Client: Which surface of the target does the binder cover? The target is a plasmid stabilization system protein from Cyanophyceae: MQPDDQVRIINALDTLVKDFTGLDIKSLKGRPELRLRVGKYRVLFIEDKDNQLYVIAAIGSRGDVYK

The starting nanobody, numbered sequentially, is: QVQLVESGGGLVQAGGSLRLSCAVSGRASRVLTMGWFRQAPGKEREFVAGIYLLKDRTYVADSAKGRFTISRDNAKNSVYLQMDSLKPEDTALYYCAARDSTPKNLEDLGGGEAYWGQGTQVTVSS

In silico complex, binder last:
């Protein structure tokens, strides 16, 4: 993973916690995770409402992250 | 599948108030954005108000700003449009819309992959 891609993912995760405005999020059919798209990468995460946080389940490219 | 059912429409005098409800059923947990559109006879459908469900972030169209409020019930799969200071120009068929994604602009919520209700009529008399 290129350093610039790592920074973009970290910035997007920071935005997700604070003010997710402008983030590309989609729910997934047949799975509980939400998908955040950051360039060519996808972040799968779950909202933990009881603890008011997001749990990162996977980070990867489009083809790899859904394994 | 997601199903949307609007309710709360009716006839009201100018200056009055109405509260529209949109009940979500089916795979409601997949819905990430919801909102309201309206269509008057002979006009194109227009965005009224929208909400991102993850953070309860809202946006209201300029024509309704200060008069309409969109909200959701924490415990229910429902979204509401509180309409105050109603004008005859607000007369329209009001549609609830939902998406399983977060559009950059809530005005675009009604794009090609949106789910729609059947609509509820709001008529404001002078």
């Amino acid at each position: 993973m290129q350093p610039d891609d790592q920074v973009r993912i970290i910035n997007a995760l920071d935005t997700l916690v604070k003010d997710f405005t402008g983030l590309d999020i989609k729910s997934l059919k047949g799975r509980p995770e939400l998908r955040l798209r950051v360039g060519k990468y996808r972040v799968l995460f779950i909202e933990d409402k009881d603890n008011q946080l997001y749990v990162i389940a996977a980070i990867g490219s489009r083809g790899d992250v859904y394994k | 599948q997601v199903q949307l059912v609007e309710s709360g429409g009716g006839l009201v005098q100018a200056g009055g108030s109405l509260r529209l409800s949109c009940a979500v059923s089916g795979r409601a947990s997949r819905v990430l954005t919801m909102g309201w559109f309206r269509q008057a006879p002979g006009k194109e459908r227009e965005f009224v108000a929208g909400i991102y469900l993850l953070k309860d972030r809202t946006y209201v169209a300029d024509s309704a700003k200060g008069r309409f409020t969109i909200s959701r019930d924490n415990a229910k799969n429902s979204v509401y449009l509180q309409m105050d200071s109603l004008k005859p120009e607000d007369t329209a068929l009001y549609y609830c819309a939902a998406r399983d994604s977060t559009p950059k602009n809530l005005e675009d919520l009604g794009g090609g992959e949106a789910y729609w209700g059947q609509g509820t009529q709001v008529t404001v008399s002078s």

Consultant: Mainly the target's loop from Asp19 to Lys29, plus neighboring strand residues such as Leu34 and Tyr54. All structures and binding effects here are computed, not measured.

Client: The binder's CDR3 residue Thr102 rests against target Phe20 and Ile25 and hydrogen-bonds to the backbone of Leu23 and Ile25. Does changing threonine 102 to valine disrupt association?

Consultant: No, association is predicted to improve, so this becomes the working design. Valine keeps the packing and trades those bonds for a backbone bond to target Gly22. Replacing a hydroxyl with a methyl probably suits these greasy neighbors.

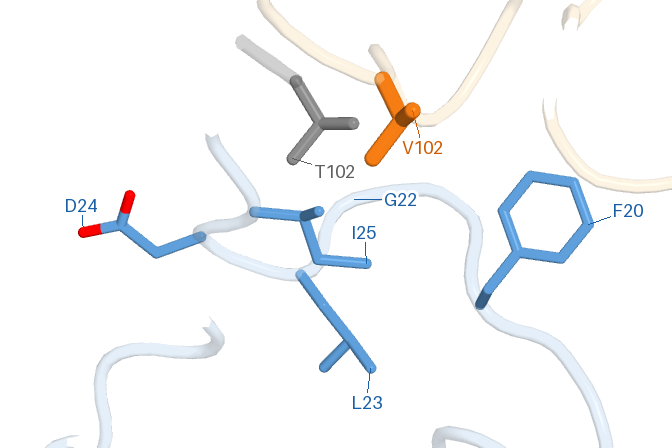
Threonine 102 to valine near target Phe20 and Ile25, with the old side chain gray, the new one orange and target residues blue. In every panel, a dashed line is a polar contact in that particular model; the discussion ignores those that don't recur across predictions.

Client: In CDR2, Leu54 lies against target Phe20 and Glu47, and Asp56 pairs with Lys49. What do leucine 54 to phenylalanine and aspartate 56 to glutamate do to affinity?

Consultant: They reduce predicted affinity and are dropped. The ring reaches target Phe20, Leu34, Phe45 and Tyr54, but the salt bridge goes, as do nearby backbone bonds. Either larger side chain might displace the loop.

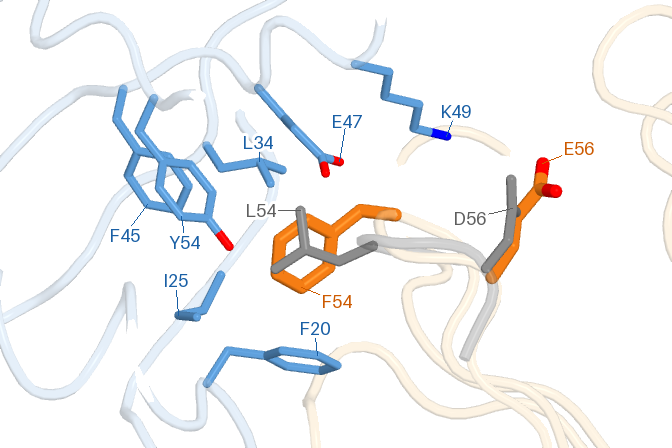
Leucine 54 to phenylalanine and aspartate 56 to glutamate, near target Phe20, Phe45 and Lys49.

Client: Binder Asp100 forms a salt bridge with target Lys26. How does aspartate 100 to asparagine, with leucine 54 to tyrosine, compare with the working design?

Consultant: It falls far short in the prediction, with no reliable binding arrangement, so we discard it. The lost charge, the bulky polar ring or both could be responsible.

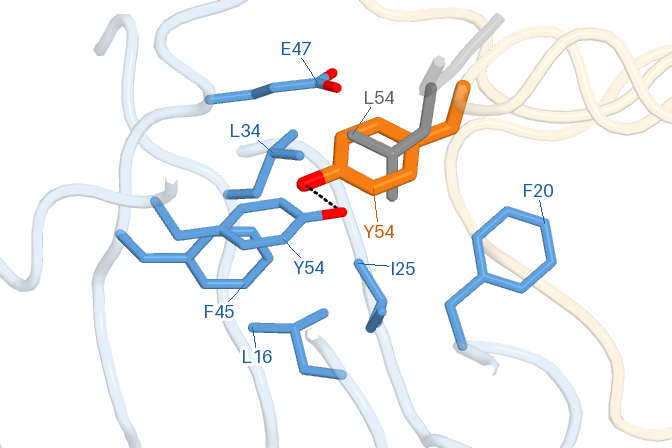
Leucine 54 to tyrosine near target Phe20, Leu34 and Phe45.

Client: Binder Arg30 grazes target Ser27, while Arg57 pairs with Asp19. Do arginine 30 to leucine and arginine 57 to lysine disrupt association?

Consultant: No, modelled association improves, and both join the working design. Leu30 remains peripheral, Lys57 settles against target Phe20, and binder Lys104 gains contact with Gly22. Lysine's flexible carbon chain may suit the ring, but neither change is tested alone.

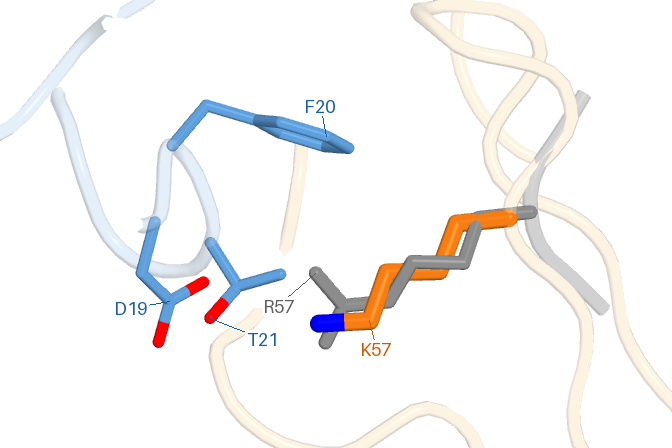
Arginine 57 to lysine near target Asp19 and Phe20.

Client: Binder Ser29 makes a backbone bond to target Ser27, and Lys57 leans on Phe20. What do serine 29 to phenylalanine and lysine 57 to arginine do to affinity?

Consultant: They reduce predicted affinity sharply, and neither stays. Phe29 only skims the target, Arg57 still meets Phe20, and the binder's salt bridge to Lys49 disappears. Earlier working designs carry arginine, so I suspect the new ring, without proof.

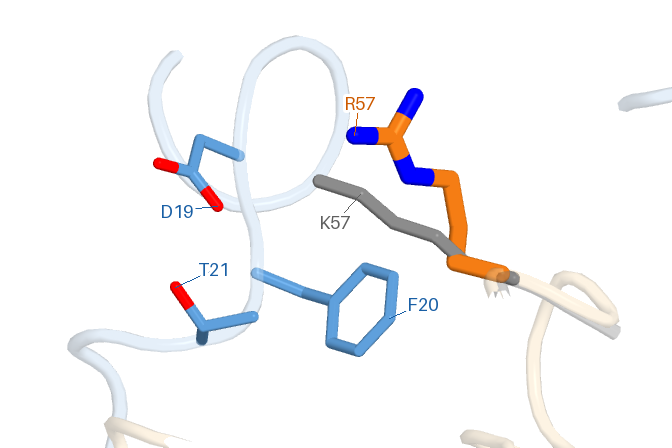
Lysine 57 to arginine near target Asp19 and Phe20.

Client: In CDR1, Leu32 nestles against target Ile25 and Lys26. How does leucine 32 to phenylalanine compare?

Consultant: It falls far short of the working design, with no dependable complex predicted, so leucine stays. The space probably cannot take a rigid ring.

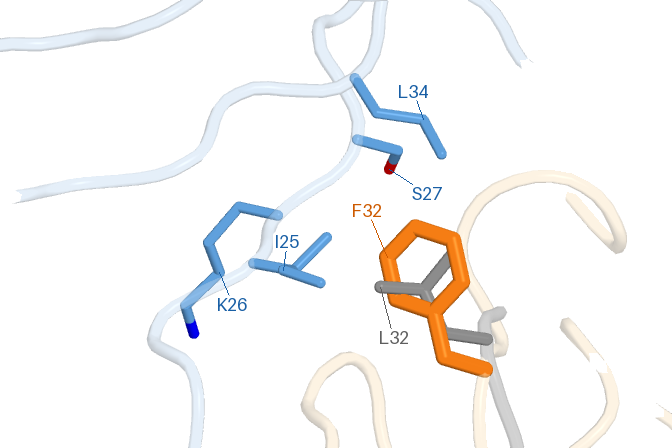
Leucine 32 to phenylalanine near target Ile25, Lys26 and Leu34.

Client: Binder Leu53 makes a backbone bond to target Lys49, while Lys104 pairs with Asp19 and touches Thr21 and Gly22. Do leucine 53 to aspartate and lysine 104 to asparagine disrupt association?

Consultant: No, predicted association is about unchanged, and we keep the working design. Asp53 adds a salt bridge to target Lys49 but approaches the like-charged Glu47. Asn104 gives up Asp19 and bonds to Gly22's backbone. Gains and losses may cancel.

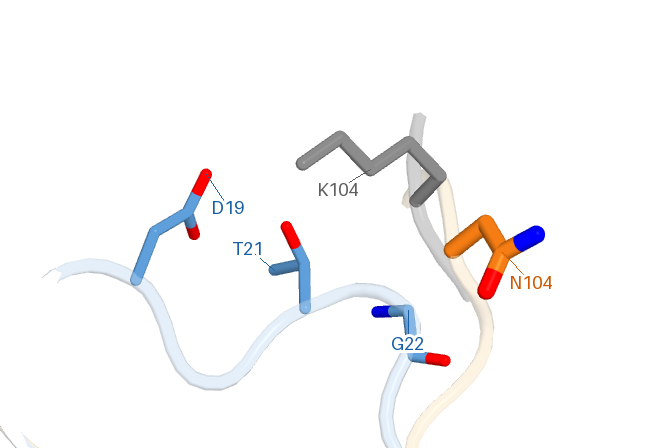
Lysine 104 to asparagine near target Asp19, Thr21 and Gly22.

Client: Binder Pro103 only brushes target Thr21 and Gly22. What does proline 103 to tyrosine, again with lysine 104 to asparagine, do to affinity?

Consultant: Predicted affinity drops steeply, so both are rejected. Neither new residue makes much contact, and the salt bridges to target Asp19 and Lys49 vanish. Asparagine is tolerated in the previous round's pairing, which suggests that losing proline's rigidity matters.

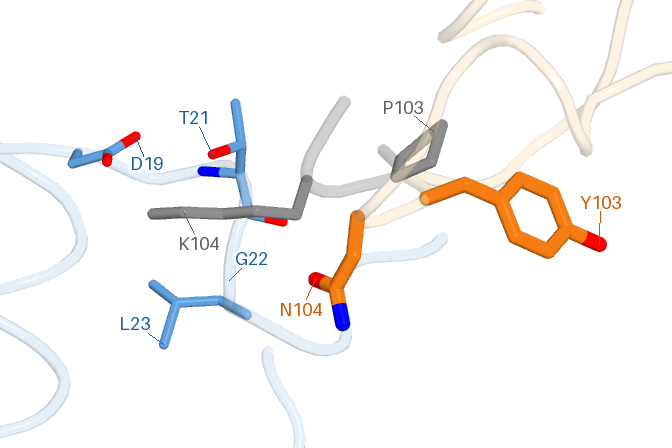
Proline 103 to tyrosine and lysine 104 to asparagine, near target Asp19, Thr21 and Gly22.

Client: Binder Leu53 holds target Lys49 only through its backbone. How does leucine 53 to valine compare?

Consultant: It outperforms the working design in the prediction and replaces it. The backbone bond persists, and binder Leu32 and Leu54 both gain target Leu34, though Leu54 leaves target Tyr54. The effect is probably indirect, with valine adjusting how the loop sits.

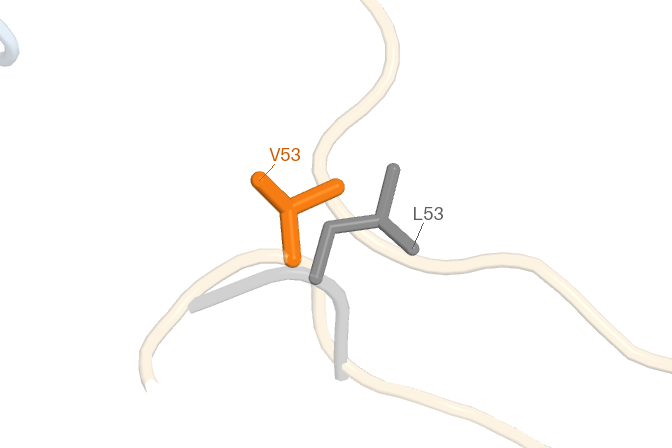
Leucine 53 to valine, with no target residue close enough to draw.

Client: Binder Leu30 grazes target Ser27, and Leu54 now contacts Phe20, Leu34 and Glu47. Do leucine 30 to glutamine and leucine 54 to glutamate disrupt association?

Consultant: Yes, severely: the prediction yields no trustworthy complex, and both are dropped. Glutamate is the likelier cause, since it puts a negative charge among hydrophobic residues and beside target Glu47.

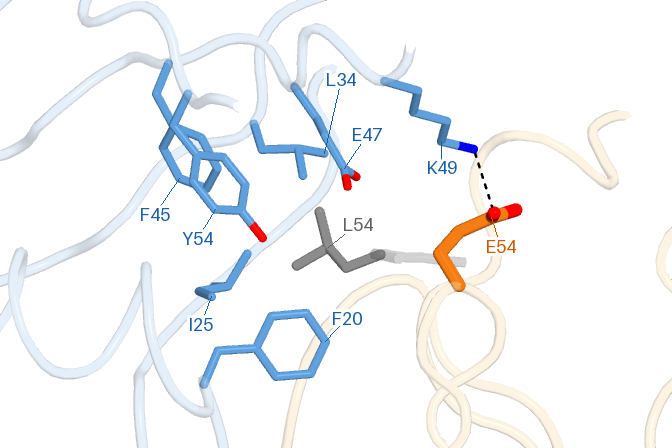
Leucine 54 to glutamate near target Phe20, Leu34 and Glu47.

Client: What does proline 103 to threonine do to affinity, given the proline's faint contact with target Thr21 and Gly22?

Consultant: It reduces predicted affinity, so proline stays. Threonine hardly meets the target, while binder Val102 loses its bond to Gly22 and Lys104 its salt bridge to Asp19. Proline seems to position its neighbors, which also fits the tyrosine result.

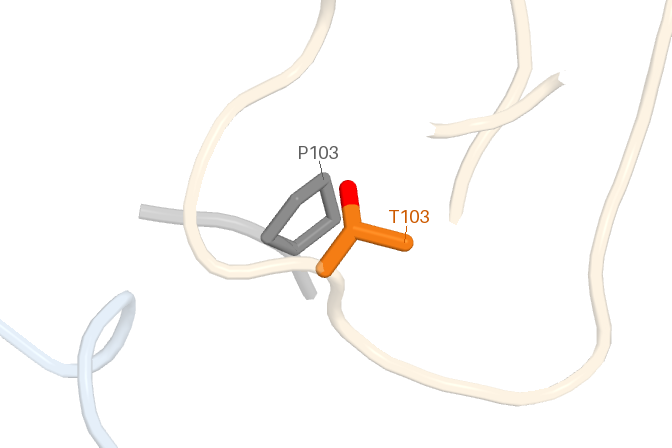
Proline 103 to threonine, with no target residue close enough to draw.

Client: Binder Arg27 lies against target Lys29 despite their like charges, and Leu54 still contacts Phe20, Leu34 and Glu47. How does arginine 27 to asparagine, with leucine 54 to isoleucine, compare?

Consultant: Its predicted affinity closely matches the working design, which we retain. Asn27 makes no lasting contact, shedding repulsion and packing alike. Ile54 meets target Phe20, Ile25, Leu34 and Tyr54, so a similarly sized aliphatic group appears acceptable.

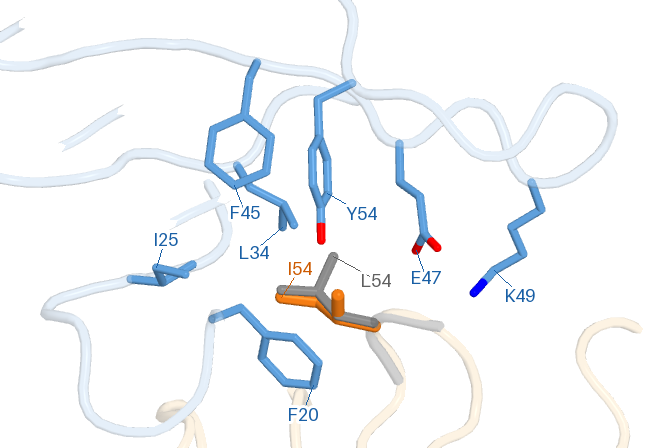
Leucine 54 to isoleucine near target Phe20, Ile25, Leu34 and Tyr54.

Client: Binder Leu32 now touches target Leu34 as well as Ile25 and Lys26. Does leucine 32 to phenylalanine disrupt association in this setting?

Consultant: Yes, predicted association suffers badly, and leucine remains. Again no reliable arrangement emerges, strengthening the inference that the ring is too large.

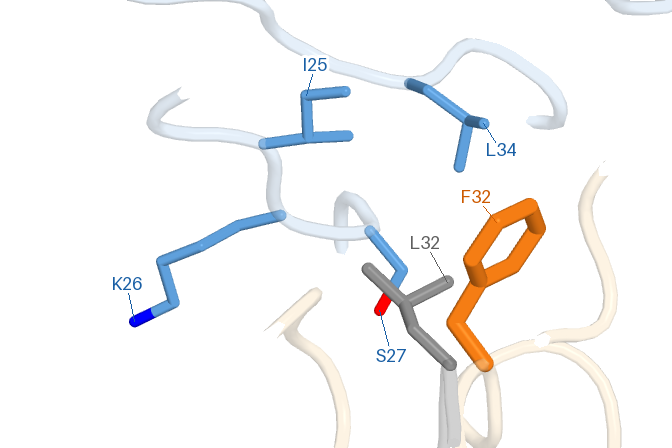
Leucine 32 to phenylalanine near target Ile25, Ser27 and Leu34.

Client: Binder Leu32 and Leu54 both touch target Leu34. What do leucine 32 to isoleucine and leucine 54 to phenylalanine do to affinity?

Consultant: They reduce predicted affinity greatly and are set aside. Ile32 loses target Ile25 and gains Ser27. Phe54 keeps Phe20 and Leu34, but the neighboring backbone bonds are rearranged. Shape probably matters as well as greasiness, though the blame cannot be divided.

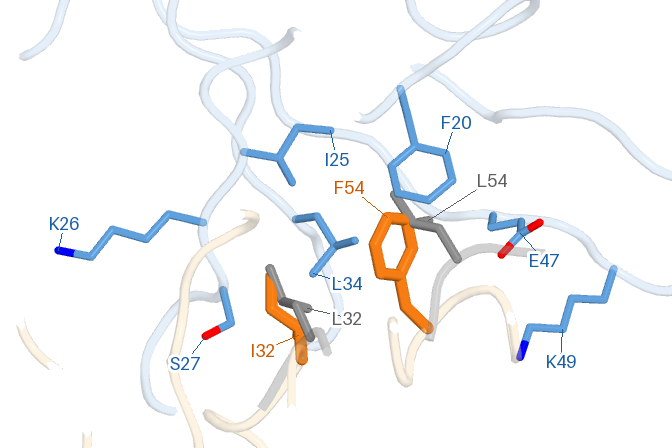
Leucine 32 to isoleucine and leucine 54 to phenylalanine, near target Phe20, Ile25 and Leu34.

Client: Binder Met34 has no lasting target contact, and Ser101 skims Ile25 and Lys26. How does methionine 34 to threonine, with serine 101 to glycine, compare?

Consultant: It is predicted to outperform the working design, and both changes carry forward. Neither residue gains contacts, but binder Asp100 now hydrogen-bonds to target Ser27, and Leu54 reaches Phe45. Glycine's flexibility or repacking around threonine might let the loops settle; the contacts don't say which.

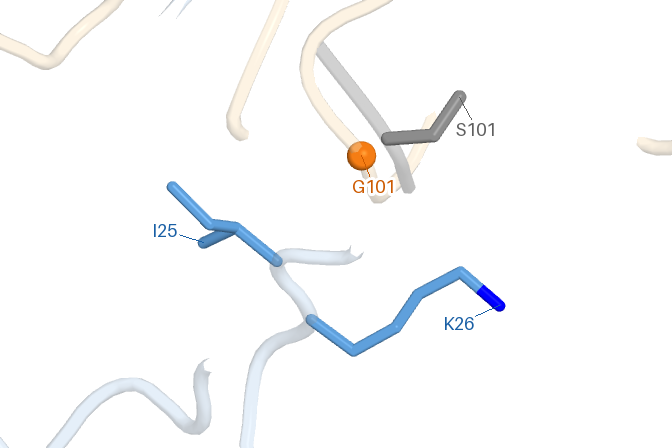
Serine 101 to glycine near target Ile25 and Lys26.

Client: Binder Leu54 now sits against target Phe20, Leu34, Phe45 and Glu47. Does leucine 54 to glycine disrupt association?

Consultant: Yes, predicted association deteriorates drastically, with no credible complex, so leucine stays. Removing the side chain presumably leaves this hydrophobic patch unfilled and loosens the loop.

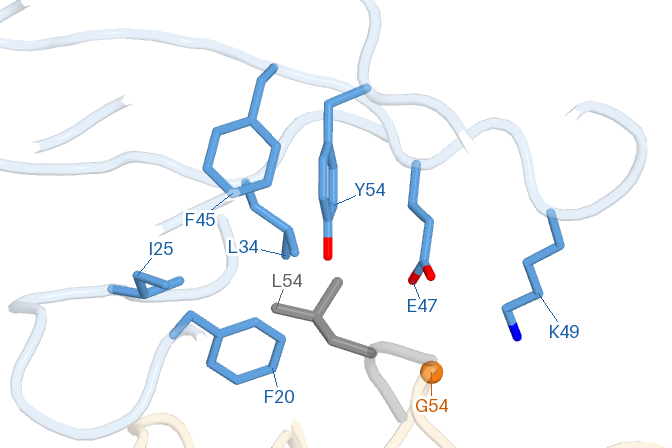
Leucine 54 to glycine near target Phe20, Leu34 and Phe45.

Client: Which design is best overall?

Consultant: The one carrying Leu30, Thr34, Val53, Lys57, Gly101 and Val102. It is predicted to bind far better than the start, with a confidently modelled interface: QVQLVESGGGLVQAGGSLRLSCAVSGRASLVLTTGWFRQAPGKEREFVAGIYVLKDKTYVADSAKGRFTISRDNAKNSVYLQMDSLKPEDTALYYCAARDGVPKNLEDLGGGEAYWGQGTQVTVSS

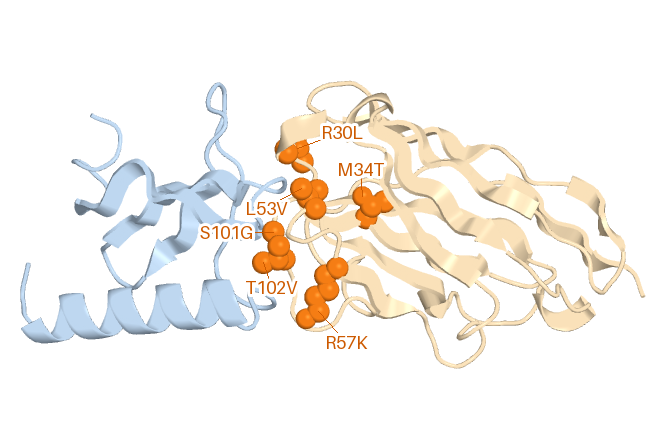
The final complex, with the target pale blue, the binder pale orange and side chains that differ from the start as orange spheres.

Client: What does this target want from a binder?

Consultant: The predictions favor modestly sized aliphatic side chains on the hydrophobic surface formed by target Phe20, Ile25, Leu34 and Phe45. On the binder, that means leucine at 32, leucine or perhaps isoleucine at 54, and valine at 102, with Tyr52 and Lys55 also covering target Phe20.

Around that center, the favored design has binder Lys57 and Lys104 facing target Asp19, Asp56 facing Lys49, and Asp100 bonding to Ser27. Loop shape seems important too, favoring valine at binder position 53, proline at 103, and Gly101 together with Thr34.

The predictions argue against phenylalanine at binder position 32, glycine at 54, and replacing Pro103. Aromatic or acidic residues at 54 and phenylalanine at 29 also fare poorly, though only alongside other changes.